# A nanobody against riboflavin kinase, side chain by side chain

An arginine projects from a loop of riboflavin kinase, and the starting nanobody met it with a salt bridge, hydrogen bonds and an aromatic ring. Beside it lay leucines from two helices. The target enzyme, from an Erysipelotrichia bacterium, may be represented here by a single domain. All structures and binding effects below were predicted by computation, and none was measured.

Target: MEEKNNRLPIYETEGIVIHGRGNGKLLGMPTANLKIEDDMKLPKSGVYISRIYLDEQIFYGVTHIGRRPTIDDGKDISFETHILNFNKDIYGQKLKVQLFSKIRSIKRFAKLSSLFDQIKKDCAIAQEYWGIK

Starting nanobody: EVQLQASGGGLVQAGGSLRLSCAASGSIFDTYIMAWYRQSPGKERELVAKSALDRTIYADSVKGRFTISNDAAKNTVDLQMNSLKPEDTAVYYCNAFNPLGAYGGEEPEDVWGQGTQVTVSS

Predicted starting complex, target first:
């Protein structure tokens, strides 16, 4: 645990990385998806600055929390983390993800290019927050 | 909402080629992540190829043999399939997906076309 920052997370979870739709990989921003079975303590939908632990190594990233209604009135919860400076396939591995500041709420986009540009801005905010490139 | 119509399937000998086409009722470039999936009997539907913003991903089993491309003039997403193998026999489906917010959110558009049968004889 890095004590240099003295920042406390607002939420923390552990889980096994599962398969998502793979859209992050297509856009050059691979994501690690965690299955969230109970959203009682999960923060509001939005994009968050995050810190990730994998095999005692520390990484930094951006985590998206989404709650999508299903056709049968259920919820489809997404917890997708894009790990900065990271491109390994870690499906099936255990991650710990800590959330810190909320970068923004969910936005609707009419174009994929606008969504992609926003994700780049989100990553830049996380990089500045942690003081990394 | 976009509507998708897949076509171009058929019977072909191993080593042959087919071109599948997915016609869209509305603009697809810069709006949707377009994909081709396939489903063989007794198996789950699997990704074949995805395309968005001139980027592509292919399943390992089809790399070097299949090419996904957009045809702006016809407003289609095509799948050129070369060096076909009996294992490529499946129903092929096209898909258009538009996430409604960064990393998901409200009501995503996830549209599927009807399948087109590809049968590769040995």
């Amino acid at each position: 645990m890095e004590e240099k920052n003295n920042r406390l997370p607002i939420y923390e979870t552990e889980g096994i990385v599962i398969h998502g739709r793979g859209n992050g990989k297509l856009l050059g921003m691979p994501t690690a998806n965690l299955k969230i079975e109970d959203d009682m303590k999960l923060p509001k939908s939005g994009v968050y600055i995050s810190r990730i632990y994998l095999d005692e190594q520390i990484f930094y990233g951006v985590t998206h929390i989404g709650r999508r209604p299903t056709i049968d009135d259920g919820k489809d919860i997404s917890f997708e983390t894009h790990i900065l400076n990271f491109n390994k396939d870690i499906y099936g591995q255990k991650l710990k993800v800590q959330l810190f500041s909320k970068i923004r709420s969910i936005k609707r986009f009419a174009k994929l290019s606008s969504l992609f540009d926003q994700i780049k801005k989100d990553c830049a905010i996380a990089q500045e927050y942690w003081g990394i490139k | 909402e976009v509507q998708l119509q897949a076509s171009g399937g058929g019977l072909v000998q191993a080593g042959g080629s087919l071109r599948l086409s997915c016609a869209a009722s509305g603009s697809i470039f810069d709006t949707y992540i377009m994909a081709w999936y396939r489903q063989s009997p007794g198996k789950e539907r699997e990704l074949v190829a995805k395309s968005a913003l001139d980027r592509t991903i292919y399943a390992d089993s089809v790399k070097g043999r299949f090419t996904i491309s957009n045809d702006a003039a016809k407003n289609t997403v095509d799948l050129q399939m070369n060096s076909l193998k009996p294992e490529d026999t499946a129903v092929y489906y096209c898909n258009a997906f538009n996430p409604l917010g960064a990393y998901g959110g409200e009501e995503p558009e996830d549209v599927w076309g009807q399948g087109t049968q590809v049968t590769v004889s040995s």

Numbering runs sequentially along each chain and follows no antibody scheme. Each variant was built from the best design so far, called the reference, and compared with it. Substitutions always refer to the binder.

## The rim of the site and the CDR3 loop

D30N+Y103N, in CDR1 and CDR3, was expected to be a stronger binder and became the reference. Like the aspartate before it, Asn30 lay against target Lys111 and hydrogen-bonded to Leu112 and Ser113 at the start of a helix. Asn103 replaced the tyrosine's packing against target His64 with a hydrogen bond, while CDR2 gained contact with target Phe116. Neither substitution was tested alone.

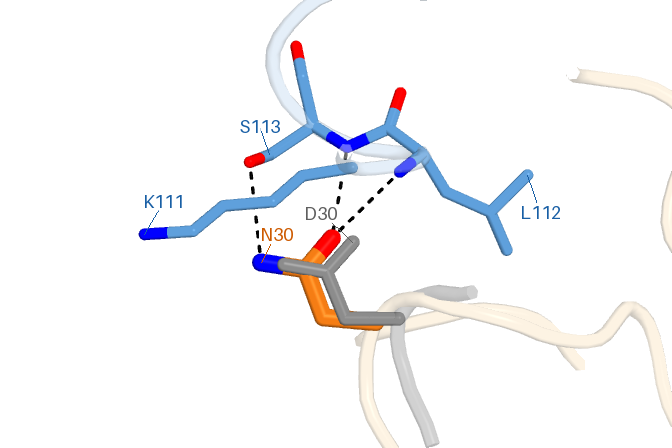
D30N beside Lys111, Leu112 and Ser113, with the old side chain gray, the new one orange and target residues blue. Only one of the repeated predictions is pictured each time, with dashes for its possible hydrogen bonds; the discussion ignores those that don't recur across predictions.

T56I+G105I+E106N, spanning CDR2 and CDR3, was predicted to bind more weakly. Position 56 only grazed target Leu26 with either side chain. Ile105 found target Ile106, but neutral Asn106 could not keep the glutamate's salt bridge to target Arg108, a plausible cost.

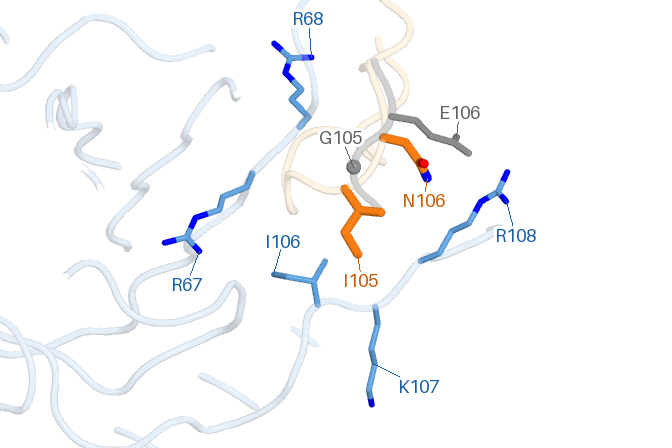
E106N and G105I with target Arg67, Arg68, Ile106 and Arg108.

A much weaker binder was expected from N98D+G105I+E106N, all in CDR3. Position 98 had no lasting target contact before or after, and Ile105 merely brushed target Arg108. The salt bridge from position 106 vanished, as did the hydrogen bond from binder Asn95 to target Arg21.

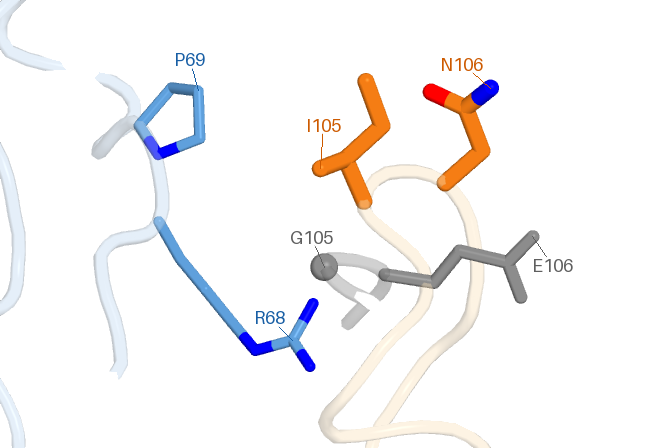
E106N and G105I near target Arg68 and Pro69, with the old binder overlaid on the new pose.

D110L, late in CDR3, gave an expected weaker binder. Asp110 had formed a salt bridge with target Arg21, whereas leucine made no stable contact, and binder Lys50 lost its hydrogen bond to that arginine's backbone. This spot appears to call for a negative charge.

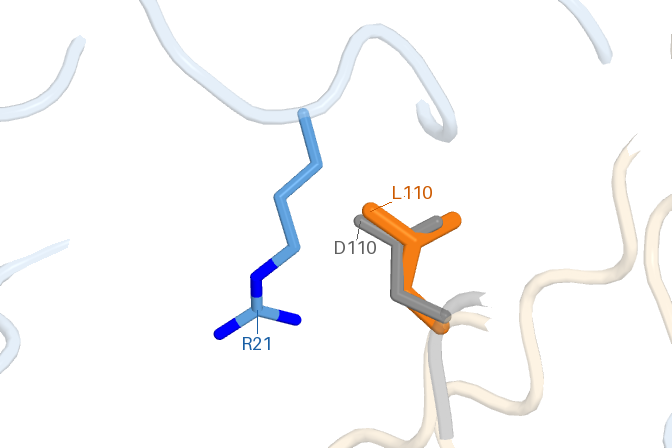
D110L next to target Arg21.

With N98D alone, predicted binding was far weaker. Neither side chain touched the target consistently, so direct contacts do not explain the result. Binder Asn30 lost hydrogen bonds to target Leu112 and Ser113, hinting that the new charge disturbed the loops or their placement.

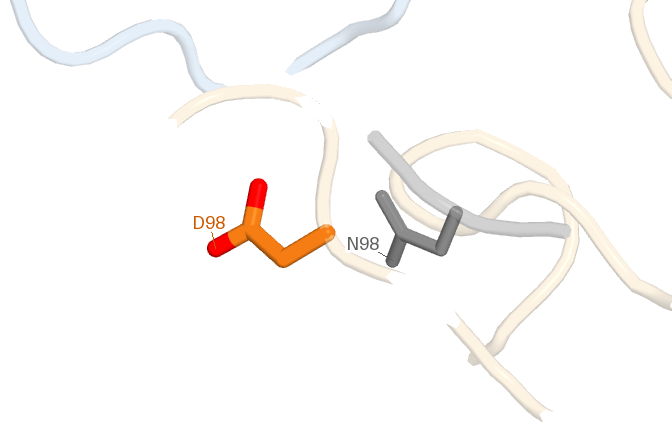
N98D, with no target residue close enough to be drawn.

G105I+E106N was expected to be a weaker binder. Ile105, like the glycine, only skimmed target Arg67, Arg68 and Pro69. Asn106 again gave up the bridge to target Arg108, with no evident compensation.

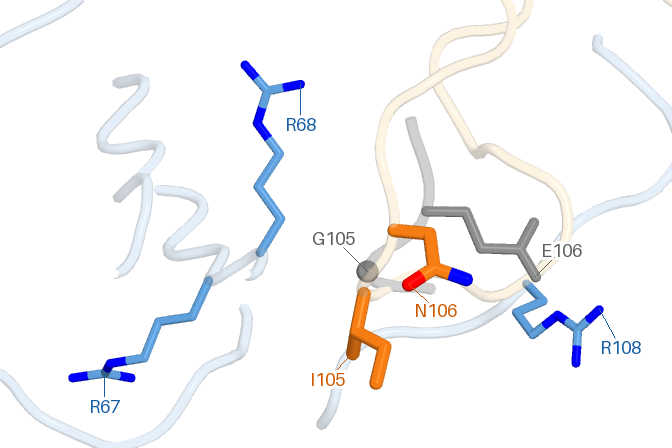
G105I and E106N with target Arg67, Arg68 and Arg108.

N30D+F97L+N103Y, which restored two starting residues and changed another in CDR3, was predicted to be much weaker. Asp30 kept the same contacts, and Tyr103 nestled against target His64, Leu115 and Ile119. Phe97 had rested on target Arg21, but leucine only grazed Asn23, and binder Asn95 lost its bond to the arginine. Aromatic rings pair well with arginine, so F97L is a suspect, though it was not isolated.

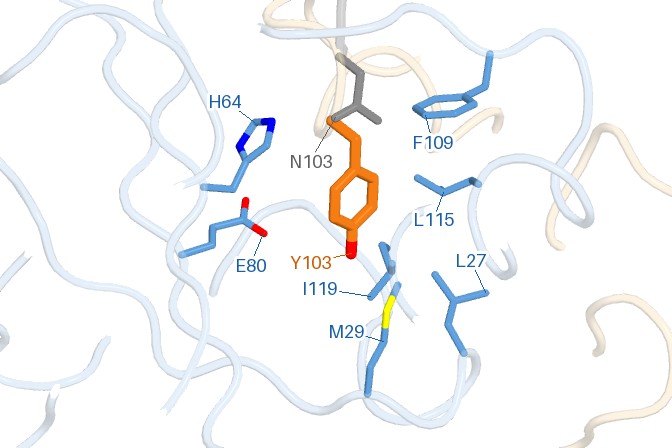
N103Y among target residues including His64, Leu115 and Ile119.

## The helical face and the adjoining loops

For L53F+G105A, in CDR2 and CDR3, the expectation was a far weaker binder. Leu53 had fitted against target Leu112, Ser113 and Phe116. The bulkier phenylalanine reached Leu27 but lost Phe116, as did binder Ala52, while Ala105 hardly met the target. Crowding between the helices is a possible cause, though the two effects cannot be separated.

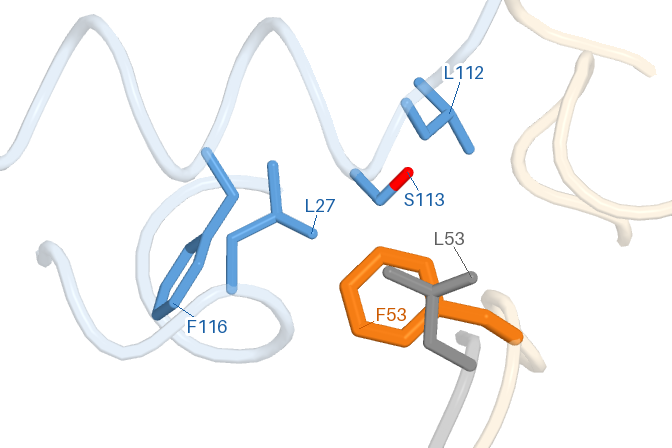
L53F with target Leu27, Leu112, Ser113 and Phe116.

E106N by itself was expected to be weaker. The salt bridge to target Arg108 disappeared and the asparagine found no lasting partner, suggesting that the charge pair was useful in this reference.

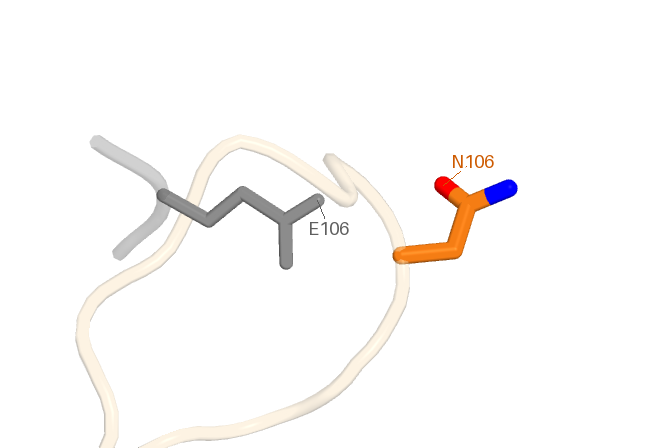
E106N with the old binder overlaid on the new pose and no target residue near enough to draw.

I33T+G104A, in CDR1 and CDR3, also lowered predicted affinity. Ile33 had sat snugly against target Asn23, Leu26 and Leu112, which the smaller, polar threonine scarcely reached. Ala104 gained contact with target Arg108, but binder Asn30 lost several of its interactions.

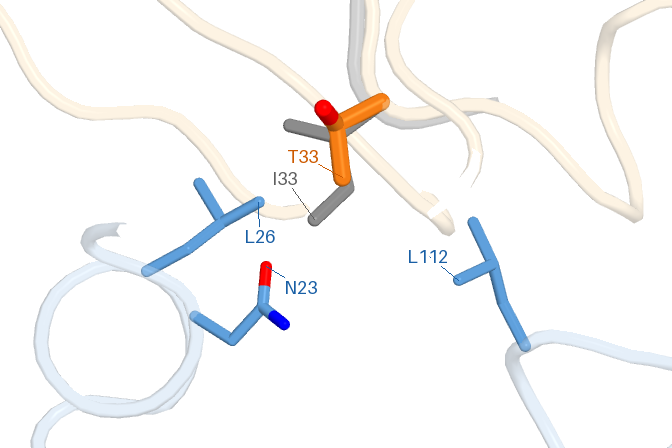
I33T facing target Asn23, Leu26 and Leu112.

G105P yielded an expected weaker binder. Proline exchanged glycine's glancing contacts for packing against target Ile106, while binder Ala52 left target Phe116 and binder Leu100 left target Ala110. The rigid ring may have bent CDR3 unfavorably.

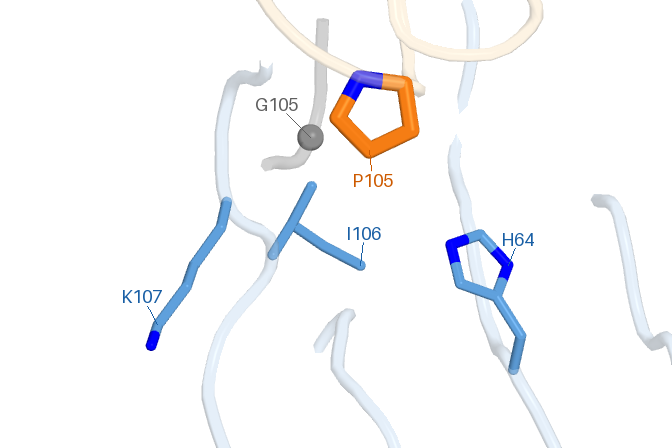
G105P near target His64, Ile106 and Lys107, with the old binder overlaid on the new pose.

Shortening a CDR3 side chain with L100V weakened modelled binding. Leucine had spanned target Phe109, Ala110, Lys111, Leu112 and Leu115, whereas valine retained only Phe109. Reach seems to matter here as well as hydrophobicity.

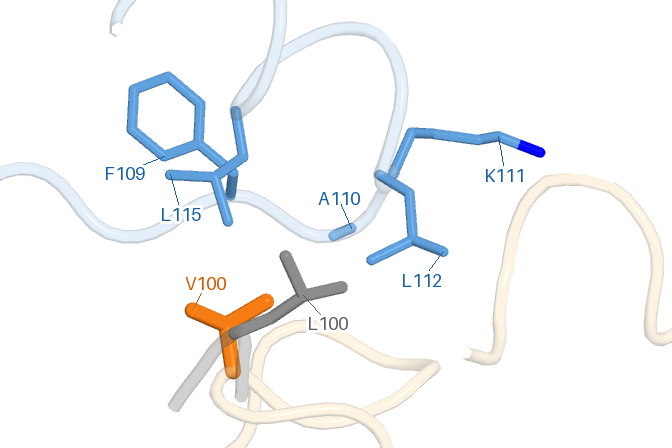
L100V with target Phe109, Ala110, Lys111, Leu112 and Leu115.

A52F+F97D+D110Y, across CDR2 and CDR3, was expected to be a much weaker binder. No reliable complex emerged, so the new contacts are unknown. The substitutions put bulk where Ala52 had met target Phe116 and replaced both the ring and the salt-bridging aspartate at target Arg21. Any of these could have contributed.

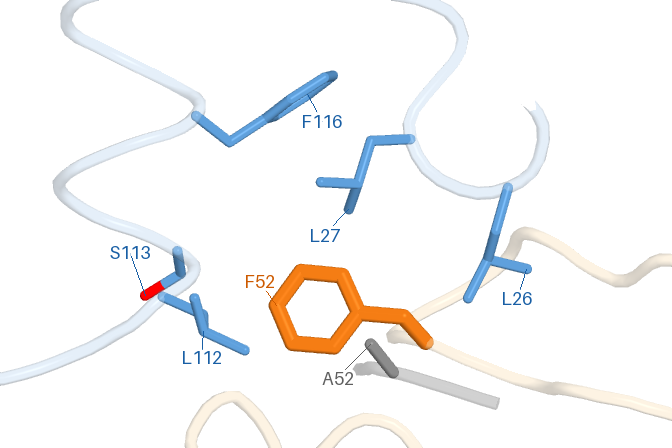
A52F with target Leu26, Leu27, Leu112 and Phe116.

On its own, I33T was predicted to bind far more weakly. The model could not place this variant with confidence. Both threonine variants point to a need for a sizeable nonpolar group between target Leu26 and Leu112, although why the loss was smaller alongside G104A is unclear.

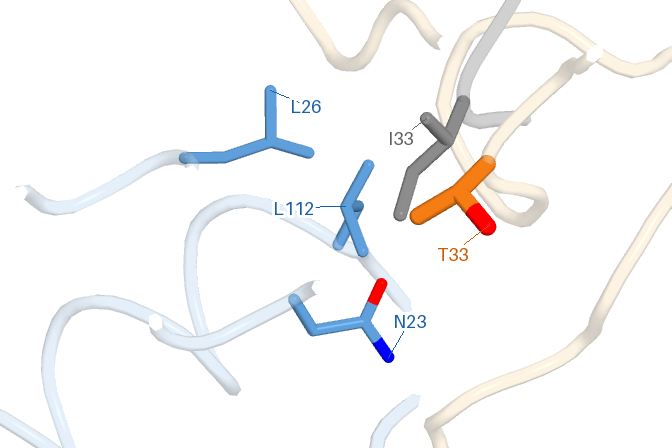
I33T beside target Asn23, Leu26 and Leu112.

## CDR2 and the middle of CDR3

T56I+G104D+G105E was expected to be a weaker binder. Ile56 remained at the fringe of target Leu26. Of the two acids replacing loosely engaged glycines, Asp104 hydrogen-bonded to target Ser45 and Glu105 found no steady partner. Neither formed a salt bridge, so the loop may have lost flexibility for little return.

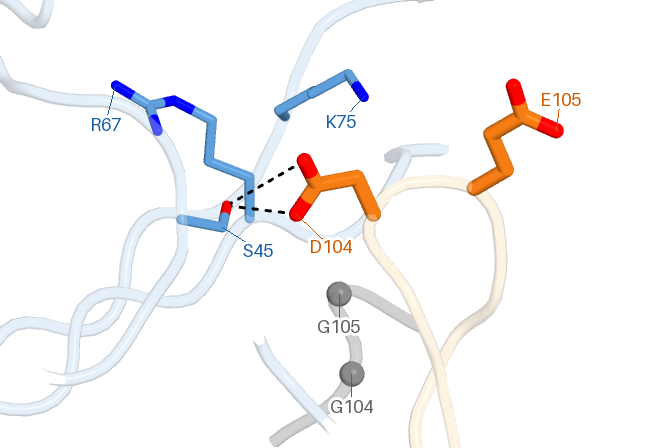
G104D and G105E near target Ser45, Arg67 and Lys75, with the old binder overlaid on the new pose.

R55L+E106N+P108G was expected to be a stronger binder and took over as the reference. In CDR2, Arg55 had lain across target Leu26, Leu27 and Phe116, close to the like-charged Lys120. Leucine kept Leu26 and Phe116 without that repulsion. In CDR3, Asn106 traded the bridge to target Arg108 for contact with Glu80, and binder Glu107 gained a salt bridge to target Arg68. Binder position 108 had no steady contact either way, but glycine may have let the loop rearrange. Since E106N alone had been unfavorable, the gain probably depended on one or both companions.

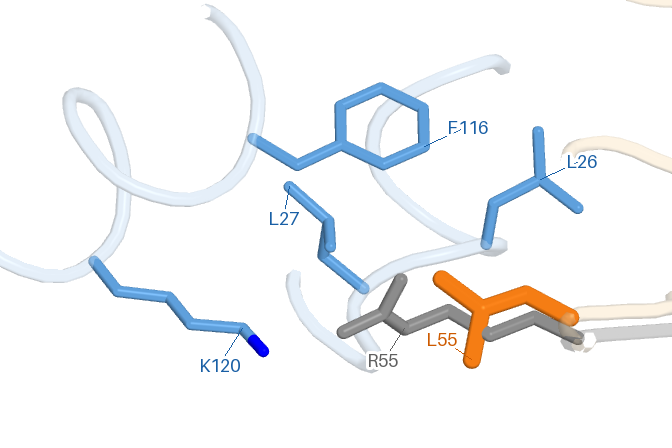
R55L with target Leu26, Leu27, Phe116 and Lys120.

G105I, added to this reference, was predicted to bind more strongly and was carried forward. Where glycine had made no lasting contact, isoleucine settled against target Asn23, Phe116 and Ile119, and its backbone hydrogen-bonded to Asn23. Neighboring Asn106 gained contact with target Arg21 and hydrogen bonds to Asn23 and Thr31. Earlier variants containing G105I had been weaker in prediction, with the isoleucine lying elsewhere, so its value apparently depended on the loop bringing it to this hydrophobic patch.

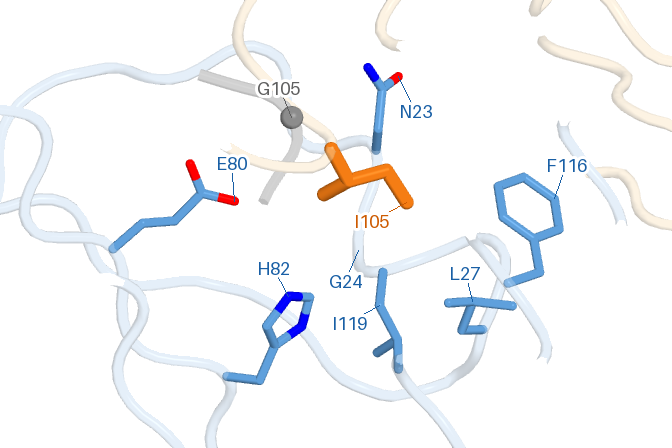
G105I among target residues including Asn23, Phe116 and Ile119.

I57L, in CDR2, was expected to be an about equally strong binder, and the reference stayed. Both isomers lay against target Lys25 and Leu26, which suggests that branching matters little here. Binder Ile105 also reached target Leu27, without a clear benefit.

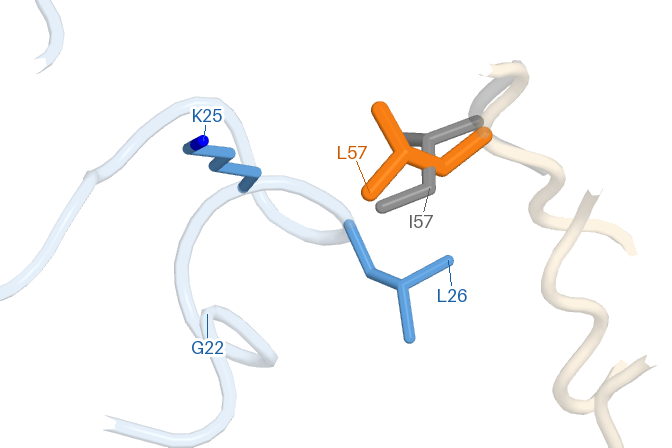
I57L with target Gly22, Lys25 and Leu26.

## The whole interface

The best design carried D30N, R55L, Y103N, G105I, E106N and P108G. It was expected to be a far stronger binder than the starting nanobody, and its interface was modelled with confidence.

Final nanobody: EVQLQASGGGLVQAGGSLRLSCAASGSIFNTYIMAWYRQSPGKERELVAKSALDLTIYADSVKGRFTISNDAAKNTVDLQMNSLKPEDTAVYYCNAFNPLGANGINEGEDVWGQGTQVTVSS

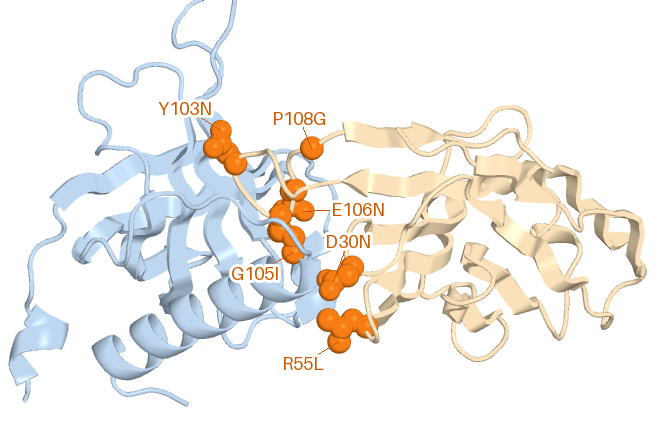
The final complex, with the target pale blue, the binder pale orange and side chains that differ from the start as orange spheres.

The predictions favored nonpolar coverage of the target's helical face, formed by Leu26, Leu112, Leu115, Phe116 and Ile119. The binder supplied this with isoleucine at 33, leucine at 53, 55 and 100, a small alanine at 52, and either isoleucine or leucine at 57. Isoleucine at 105 was favored once the Leu55, Asn106 and Gly108 combination was in place.

Polar partners completed the fit. Target Arg21 was served by binder Asp110, the ring of Phe97 and hydrogen bonds from Asn95 and Lys50. Binder Asn30 bonded to the helix start, Asn106 to target Asn23, Thr31 and Glu80, and Glu107 paired with target Arg68.

The predictions argued against shrinking binder position 33 or 100, removing the acid at 110, and introducing aspartate at 98 or proline at 105. With less certainty, they also disfavored aromatic bulk at 52 or 53 and loss of the ring at 97. Giving up the acid at 106 was favored only together with other substitutions, in a complex where CDR3 found new partners.